# Nanobody designs against acyl carrier protein from *Pseudoramibacter alactolyticus*

Target sequence: MDVMERLGDLIGENYNLDHVELREDTRLIEDLHLDSLDMVEMVVEIEDAFDIVIPEEKMEAMENIGDVVGVIEALSGK

Starting nanobody, numbered sequentially along the chain: QVQLVESGGGLVQAGGSLRLSCAASGRTSSLKSVGWFRQAPGKEREIVGAIRFRIDTIYYADSVRGRVTISRDYAQNTVYLQMNSLKPEDTAVYYCAANTKLGGRSGYSSDEMDYWGQGTQVTVSS

In silico complex, binder last:
């Protein structure tokens, strides 16, 4: 299962997606309506699911799902 | 699946303290958060505070900040609301509610809660 597919499953398990379609250009704040605590919790769930540690600078730079996928792929060693 | 039962309500003098308990049973591993809400007669239900289990982070409404503390007993699947310096305006039915998903616009709206307790009455006399 690729990273995008696994990430989509993870987000669907933790967030209600009835109002939004998950695509790489789906924005975390503007489209998913995640506040700052939601973002922290999402990162924690991702770190657990993919067995990675996301540096704060990368976390702060994530704006859409595609950014998240890219960070996971880079930190999971390809 | 999940049942929530509040306890600890009662009559207390202004300036007094009460500790409310929210005991959860059933498939409690699916819960992401528990919130405390209250509803005074003739008013809408409002949030008092909430705890997010994964990140152990607590939110308090401004109206109660500094006077309440939320805590959790993981072994007993119980969330507590410690209320101090109680005022007559704190008189309400207090509810615990739980959510299996986060998100939406505020994350602390009553519309987003999956499970509700029956409520416990808190009455603060002057």
């Amino acid at each position: 299962m690729d990273v995008m597919e696994r990430l989509g499953d993870l987000i669907g398990e933790n967030y209600n997606l009835d109002h939004v379609e998950l695509r790489e250009d789906t924005r975390l704040i503007e489209d998913l309506h995640l506040d700052s605590l939601d973002m922290v919790e999402m990162v924690v769930e991702i770190e657990d699911a993919f067995d990675i540690v996301i540096p704060e600078e990368k976390m702060e730079a994530m704006e859409n799902i595609g950014d998240v996928v890219g960070v996971i792929e880079a930190l999971s060693g390809k | 699946q999940v049942q929530l039962v509040e306890s600890g309500g009662g009559l207390v003098q202004a300036g007094g303290s009460l500790r409310l308990s929210c005991a959860a049973s059933g498939r409690t591993s699916s819960l992401k958060s528990v919130g405390w809400f209250r509803q005074a007669p003739g008013k809408e239900r409002e949030i008092v505070g909430a705890i997010r289990f994964r990140i152990d982070t607590i939110y308090y409404a401004d109206s109660v900040r500094g006077r309440v503390t939320i805590s959790r007993d993981y072994a007993q699947n119980t969330v507590y609301l410690q209320m101090n310096s109680l005022k007559p305006e704190d008189t309400a039915v207090y509810y615990c509610a739980a959510n299996t998903k986060l998100g939406g616009r505020s994350g602390y709206s009553s519309d987003e809660m999956d499970y509700w307790g029956q409520g416990t009455q808190v009455t603060v006399s002057s």

All structures were predicted, and each binding outcome reflects a computed assessment of the modelled interface rather than a measurement.

## Design 1: I55Y and R105Q

With I55Y in CDR2 and R105Q in CDR3, predicted binding was reduced relative to the starting nanobody. Binder I55 had packed against target E41, while binder R105 only grazed target H33. The variant could not be placed reliably. A bulkier ring or the loss of a positive charge near this acidic target might have been responsible.

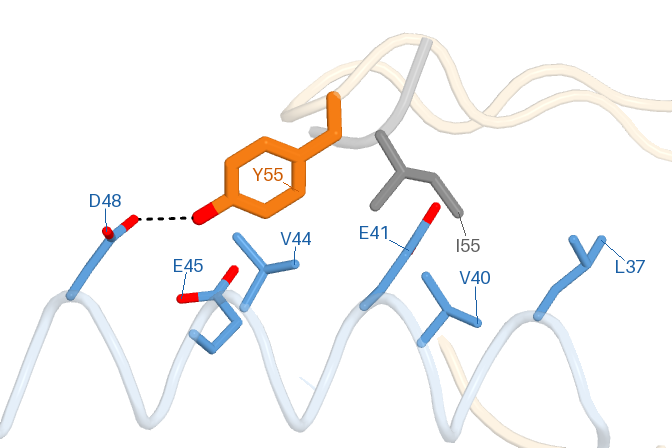
Close-up of I55Y near target L37, V40 and E41, with the old side chain gray, the new one orange and target residues blue. In every panel, a dashed line is a polar contact in that particular model; only those that persist from model to model count as bonds in the text.

## Design 2: K101T, L102N and G104L

The CDR3 swaps K101T, L102N and G104L ranked worse than the starting nanobody, which remained the current lead. Binder K101 had hydrogen-bonded to the target G12 backbone and packed on N14 and Y15. Binder L102 had paired backbones with target N14 and packed against Y15 and E41, while G104 hardly reached the target. No dependable pose emerged, perhaps because shorter or more polar residues covered target Y15 poorly.

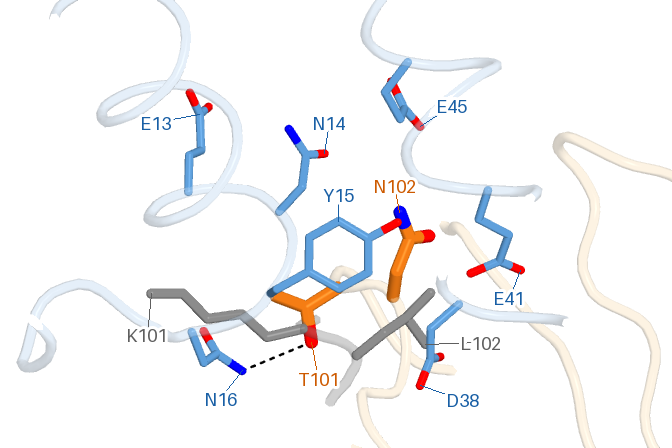
L102N and K101T beside target N14, Y15 and E41.

## Design 3: T57N and G104F

Combining T57N in CDR2 with G104F in CDR3 was computed to be favorable, and this design became the current lead. Binder N57 packed on target L37 as threonine had. Where glycine had only brushed target H33, binder F104 lay against target Y15, L32, L34 and D38. Covering this largely hydrophobic patch probably outweighed the lost salt bridge between binder R52 and target D35, although neither swap was tested alone.

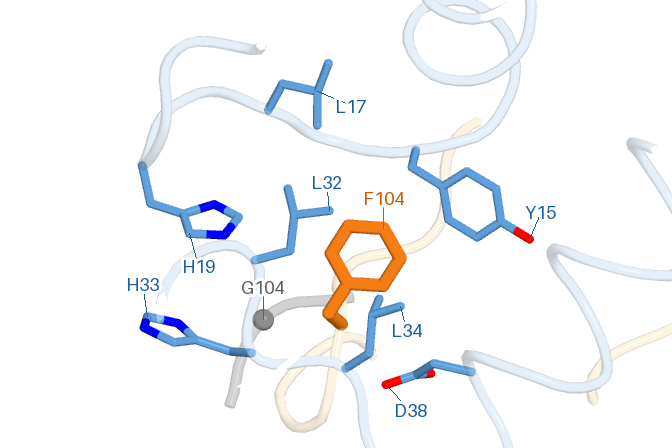
G104F with target Y15, L32, L34 and D38.

## Design 4: N57R and L102S

N57R with L102S was predicted to be strongly deleterious. In the current lead, binder N57 touched target L37, and binder L102 made backbone hydrogen bonds with target N14 and N16 while packing on Y15 and E41. The variant had no reliable pose. Serine could in principle keep the backbone bonds, but it offers little packing surface, and arginine may have fitted poorly beside target L37.

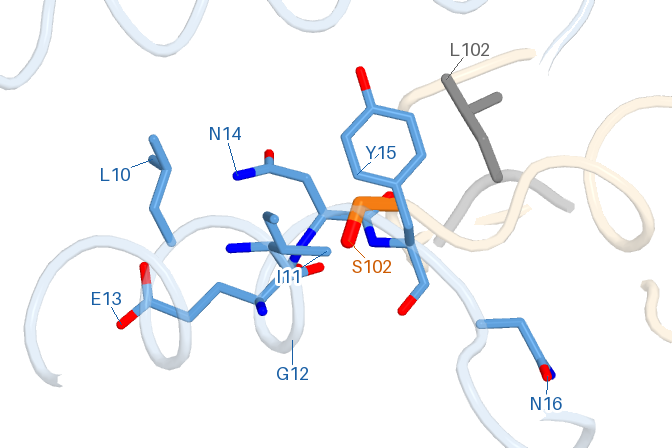
L102S near target N14, Y15 and N16, with the variant laid onto the earlier design's pose.

## Design 5: L102Y and G103H

Predicted binding was greatly improved by L102Y and G103H, and both were carried into the current lead. Binder Y102 kept leucine's backbone bonds and packing, added packing on target N14 and E45, and hydrogen-bonded to E45. Binder H103 rested on target N16, where glycine had made no steady contact.

Tyrosine plausibly suited this spot by offering both a ring for packing and a hydroxyl for a carboxylate, but histidine may have shared the credit. In CDR2, binder R52 gained packing on target E41 as R54 lost it, and binder I55 reached target V40.

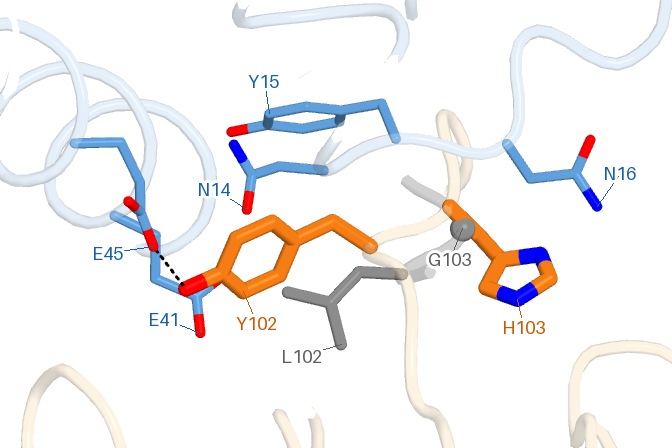
L102Y and G103H beside target N14, Y15, N16, E41 and E45.

## Design 6: I55L and F104P

The design carrying I55L and F104P ranked far worse than the current lead. Binder I55 had packed on target L37, V40 and E41, and binder F104 on target I11, Y15, L17, V20, L32 and L34. The nanobody now adopted a different pose, with L55 against target K58, A61 and D67, and P104 just skimming target M4, L22 and R23. Proline removes the aromatic ring and constrains the backbone, which may have cost the original site its anchor.

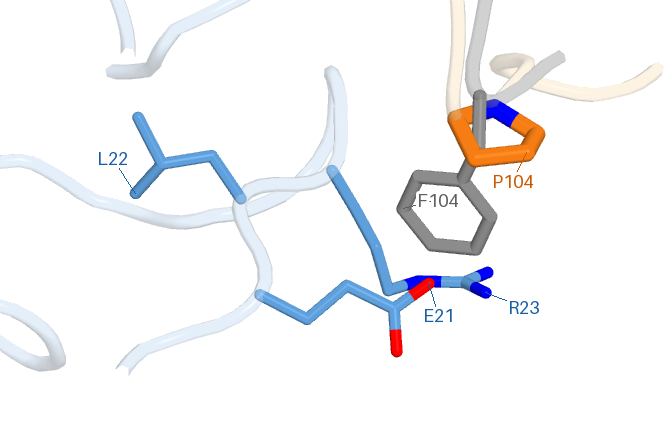
F104P near target E21, L22 and R23, with the old binder laid onto the new pose.

## Design 7: R54E and S106A

R54E together with S106A was expected to hurt badly. Binder R54 had formed salt bridges with target E45 and D48 and packed on V44 and E45, whereas binder S106 had only marginal contacts. No trustworthy pose was found. Charge reversal was the likelier cause, since glutamate would face the carboxylates that arginine had paired with.

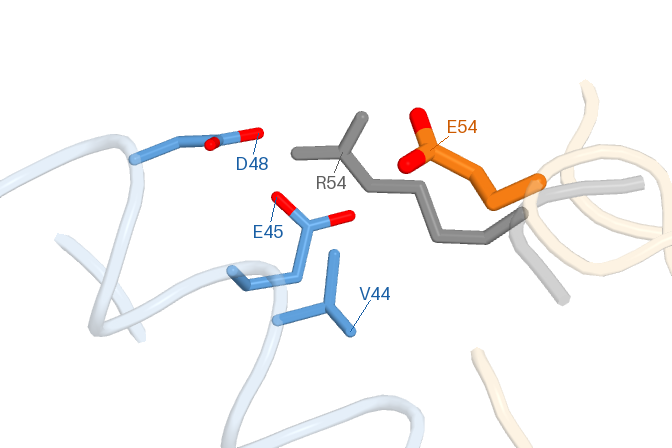
R54E near target V44, E45 and D48, with the variant laid onto the earlier design's pose.

## Design 8: I55V, F104Y and S106T

I55V, F104Y and S106T were computed to be highly unfavorable as a set. Each was chemically modest, yet the complex could not be modelled with confidence. Valine trimmed a binder side chain that had touched target L37, V40 and E41, and threonine enlarged one at the margin. Tyrosine added a hydroxyl that may have been hard to accommodate in the target's hydrophobic patch.

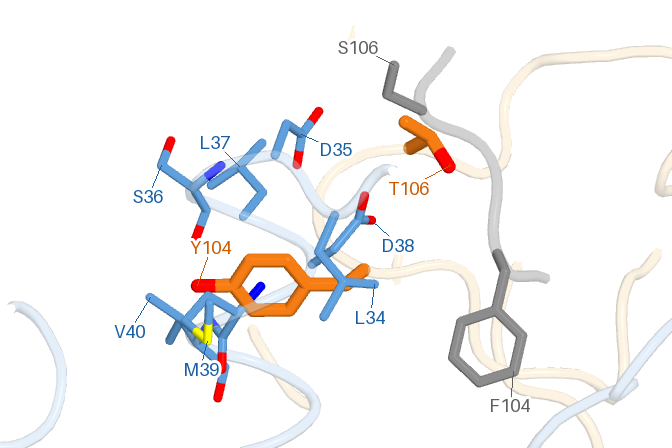
F104Y and S106T near target L34, D35 and D38, with the variant laid onto the earlier design's pose.

## Design 9: K32H, N57D and Y102P

Predicted binding fell sharply with K32H, N57D and Y102P. Binder K32, in CDR1, had hydrogen-bonded to target N14 and formed a salt bridge with E45, which a mostly neutral histidine would struggle to replace. Aspartate at binder position 57 brought negative charge toward an acidic helix. Proline at 102 lacked both tyrosine's ring and a backbone NH for pairing with the target. Any of these could explain the absence of a settled pose.

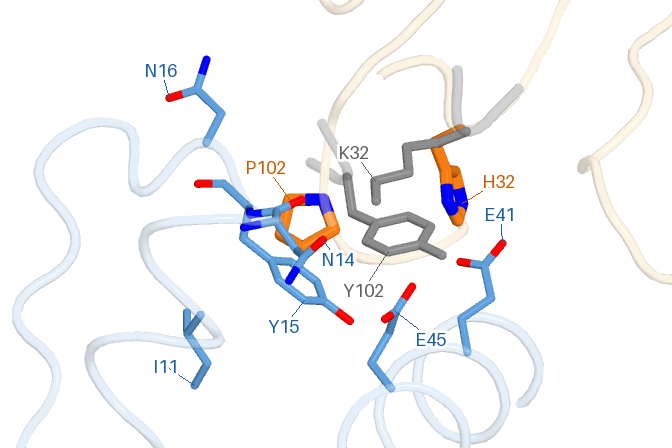
Y102P and K32H near target N14, N16 and E45, with the variant laid onto the earlier design's pose.

## Design 10: I55T, Y102F and H103F

The combination of I55T, Y102F and H103F ranked far below the current lead and gave no reliable pose. Binder F102 lacked the hydroxyl that had bonded to target E45, F103 replaced a polar ring beside target N16, and T55 offered less nonpolar surface to target L37 and V40. The hydroxyl alone was an incomplete explanation, since earlier designs had docked with leucine at 102.

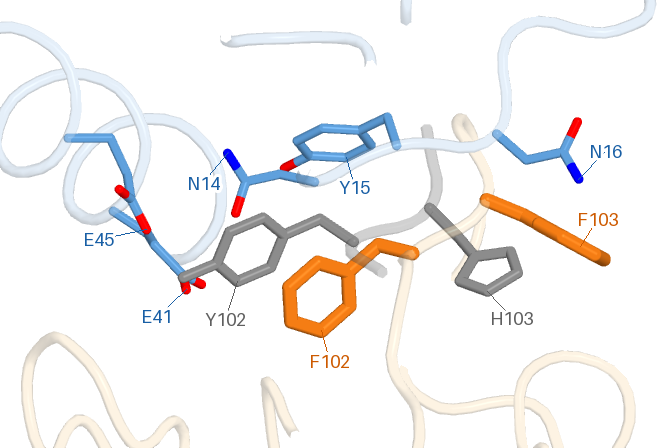
Y102F and H103F beside target N14, Y15, N16 and E45.

## Design 11: Y102M and F104Y

Y102M paired with F104Y was predicted to be severely deleterious. The variant's placement was uncertain. Methionine could not reproduce binder Y102's ring packing or its hydrogen bond to target E45, and tyrosine again brought a polar group to the patch around target L32 and L34. Both may have contributed.

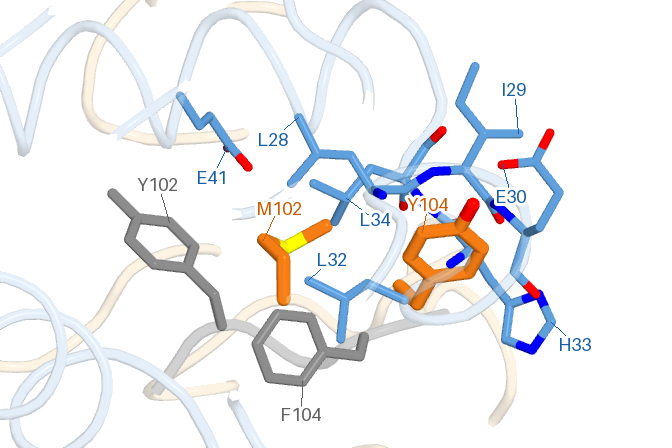
F104Y and Y102M near target L32, L34 and E41, with the variant laid onto the earlier design's pose.

## Design 12: K101R and M113Y

The CDR3 swaps K101R and M113Y were expected to help, and both entered the current lead. Binder R101 kept lysine's hydrogen bond to the target G12 backbone and its packing on N14 and Y15, and added a hydrogen bond to the Y15 backbone. Arginine's branched donor group plausibly suited this stretch of backbone.

Binder position 113 made no steady contact before or after, though an indirect effect was possible. Elsewhere, binder R105 gained packing on target H33, while R52 lost packing on target L37 and E41.

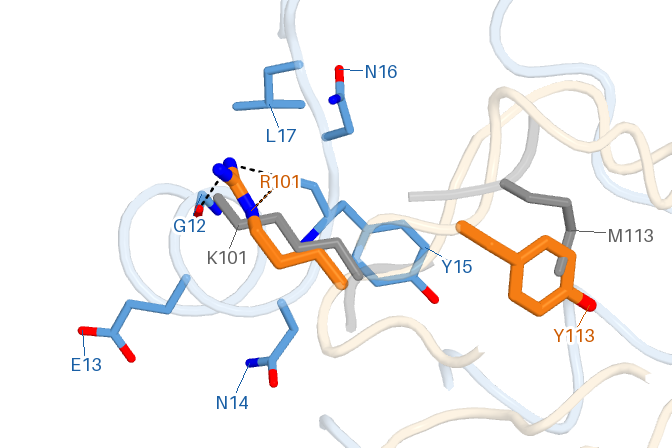
K101R and M113Y, with target G12, N14 and Y15 among the residues drawn.

## Design 13: I55K, Y102H and F104A

With I55K, Y102H and F104A, predicted binding was greatly reduced and no convincing pose remained. Alanine removed the binder ring that had packed on target Y15, L17, V20, L32, L34 and M42. Histidine at 102 had less reach toward target E45, and lysine at 55 placed a charge by target L37 and V40. Lost nonpolar packing was a plausible cause.

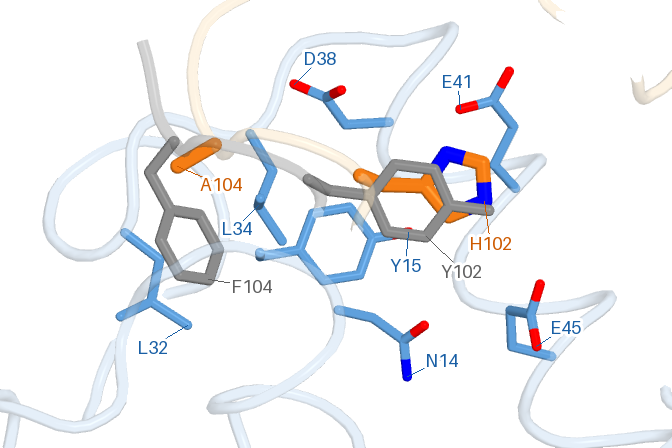
Y102H and F104A near target Y15, L32, L34 and E45.

## Design 14: R52K, R54Y and F104L

R52K, R54Y and F104L together ranked far worse than the current lead, without a dependable pose. Binder R52 had formed salt bridges with target D38 and E41, and binder R54 with target E45 and D48. Lysine kept the charge but not arginine's forked geometry, and tyrosine lost the charge. Leucine at 104 stayed hydrophobic but may have filled the target patch less fully.

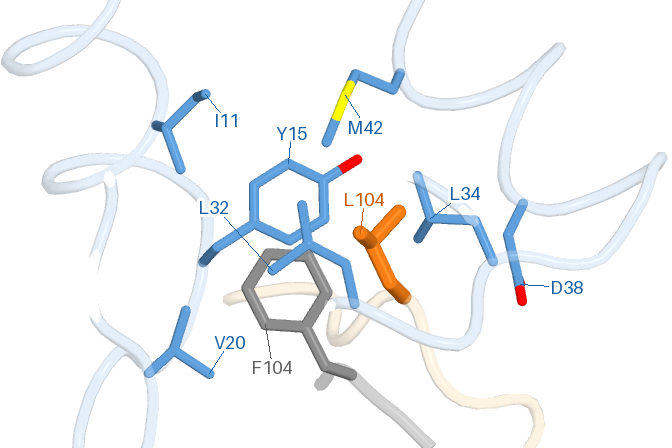
F104L near target Y15, V20, L32 and L34, with the variant laid onto the earlier design's pose.

## Design 15: Y102G and F104R

Introducing Y102G and F104R was computed to be very unfavorable. Glycine stripped away the binder side chain that had packed on target Y15 and E41, and arginine put a charge where phenylalanine had met nonpolar residues. The lack of a reliable pose suggested that extra positive charge could not replace aromatic packing, even on this acidic target.

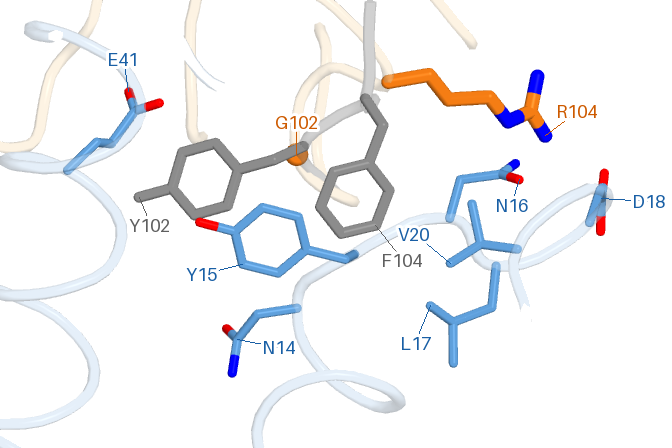
F104R and Y102G near target Y15, L17 and E41, with the variant laid onto the earlier design's pose.

## Design 16: R54K, F104V and S106Y

R54K, F104V and S106Y were expected to hurt substantially. The pose shifted, and binder K54 formed salt bridges with target E63 and D67 instead of E45 and D48. Binder V104 left the hydrophobic patch and paired backbones with target E24. Binder Y106, replacing a serine that had skimmed target D38, packed on target D2, M4 and V69 and hydrogen-bonded to E73. These contacts apparently did not make up for leaving the original site.

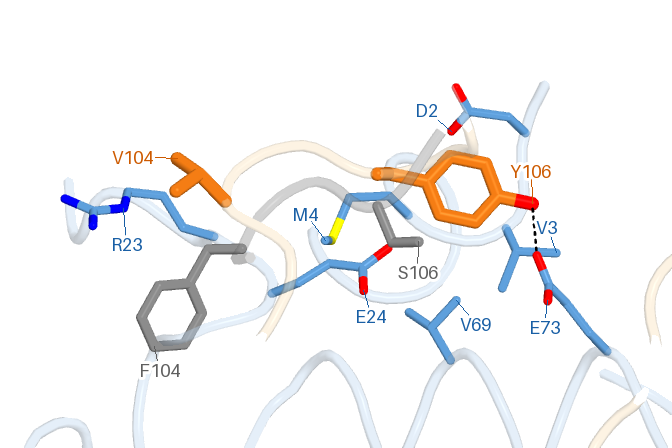
F104V and S106Y near target M4, E24, V69 and E73, with the old binder laid onto the new pose.

## Design 17: N99V, S110E and E112G

N99V, S110E and E112G were predicted to be beneficial and were carried into the current lead. None of these CDR3 positions touched the target steadily before or after, so direct contacts did not explain the gain, and loop shape may have mattered.

Binder R52 gained packing on target L37 and D38, and R54 on target E41, while binder I55 lost touch with target L37. Binder Y102 stopped packing on target N14 and hydrogen-bonded to E41 instead of E45.

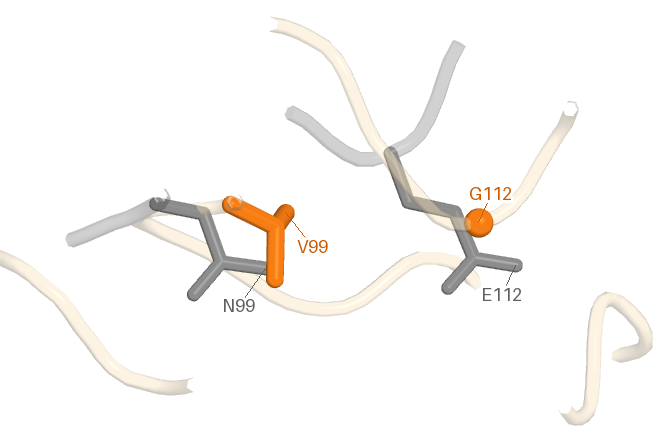
N99V and E112G, with no target residue close enough to be drawn.

## Design 18: N57A, Y102M and F104Y

The design with N57A, Y102M and F104Y ranked far worse than the current lead and could not be positioned confidently. Alanine shortened the binder residue touching target L37. The other swaps again removed the tyrosine packed on target Y15 and E41 and added a hydroxyl at the hydrophobic patch. That pair had fared similarly in design 11, so N57A was not needed to explain the result.

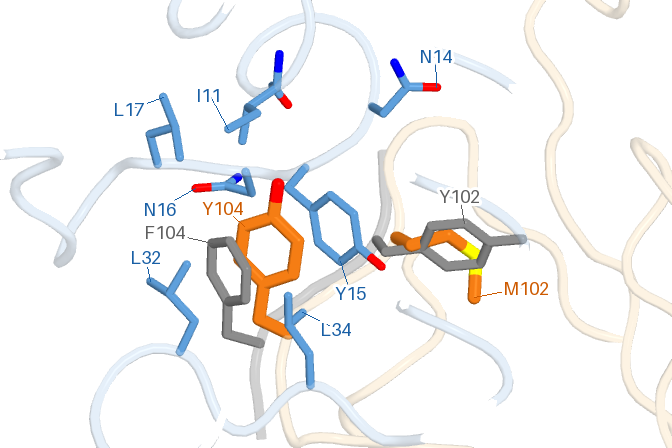
F104Y and Y102M near target Y15, L17, L32 and L34, with the variant laid onto the earlier design's pose.

## The final design and what the predictions favor

Design 17 was the best overall, ranking far better than the start, with a confidently predicted interface. It carried T57N, N99V, K101R, L102Y, G103H, G104F, S110E, E112G and M113Y.

Final sequence: QVQLVESGGGLVQAGGSLRLSCAASGRTSSLKSVGWFRQAPGKEREIVGAIRFRIDNIYYADSVRGRVTISRDYAQNTVYLQMNSLKPEDTAVYYCAAVTRYHFRSGYSEDGYDYWGQGTQVTVSS

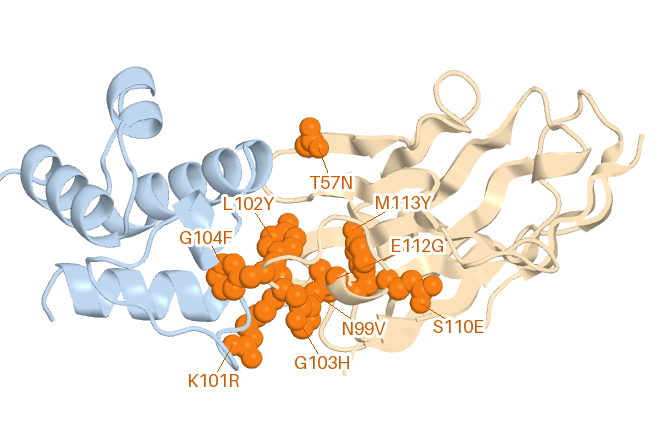
The whole final complex, with the target pale blue, the binder pale orange and side chains that differ from the start as orange spheres.

Because swaps always came in groups, the preferences at single positions are inferences. In CDR3, the predictions favor phenylalanine at binder position 104, against target Y15, L17, V20, L32 and L34. They favor tyrosine at 102, pairing backbones with target N14 and N16, packing on Y15 and offering its hydroxyl to E41 or E45. Around these, binder R101 donates hydrogen bonds to the backbone near target G12, H103 covers target N16, and R105 meets target H33.

Along the target's acidic helix, the predictions favor positive side chains: binder R52 for target D38 and E41, R54 for E45 and D48, and K32 for E45. Binder I55 and N57 supply compact, uncharged packing on target V40 and E41 and on L37, respectively.

The predictions argue against removing or reversing those charges, or shrinking or adding polarity to the ring at 104. Every design that replaced F104, Y102 or I55 ranked worse, even with close chemical relatives, so the predictions favor keeping all three.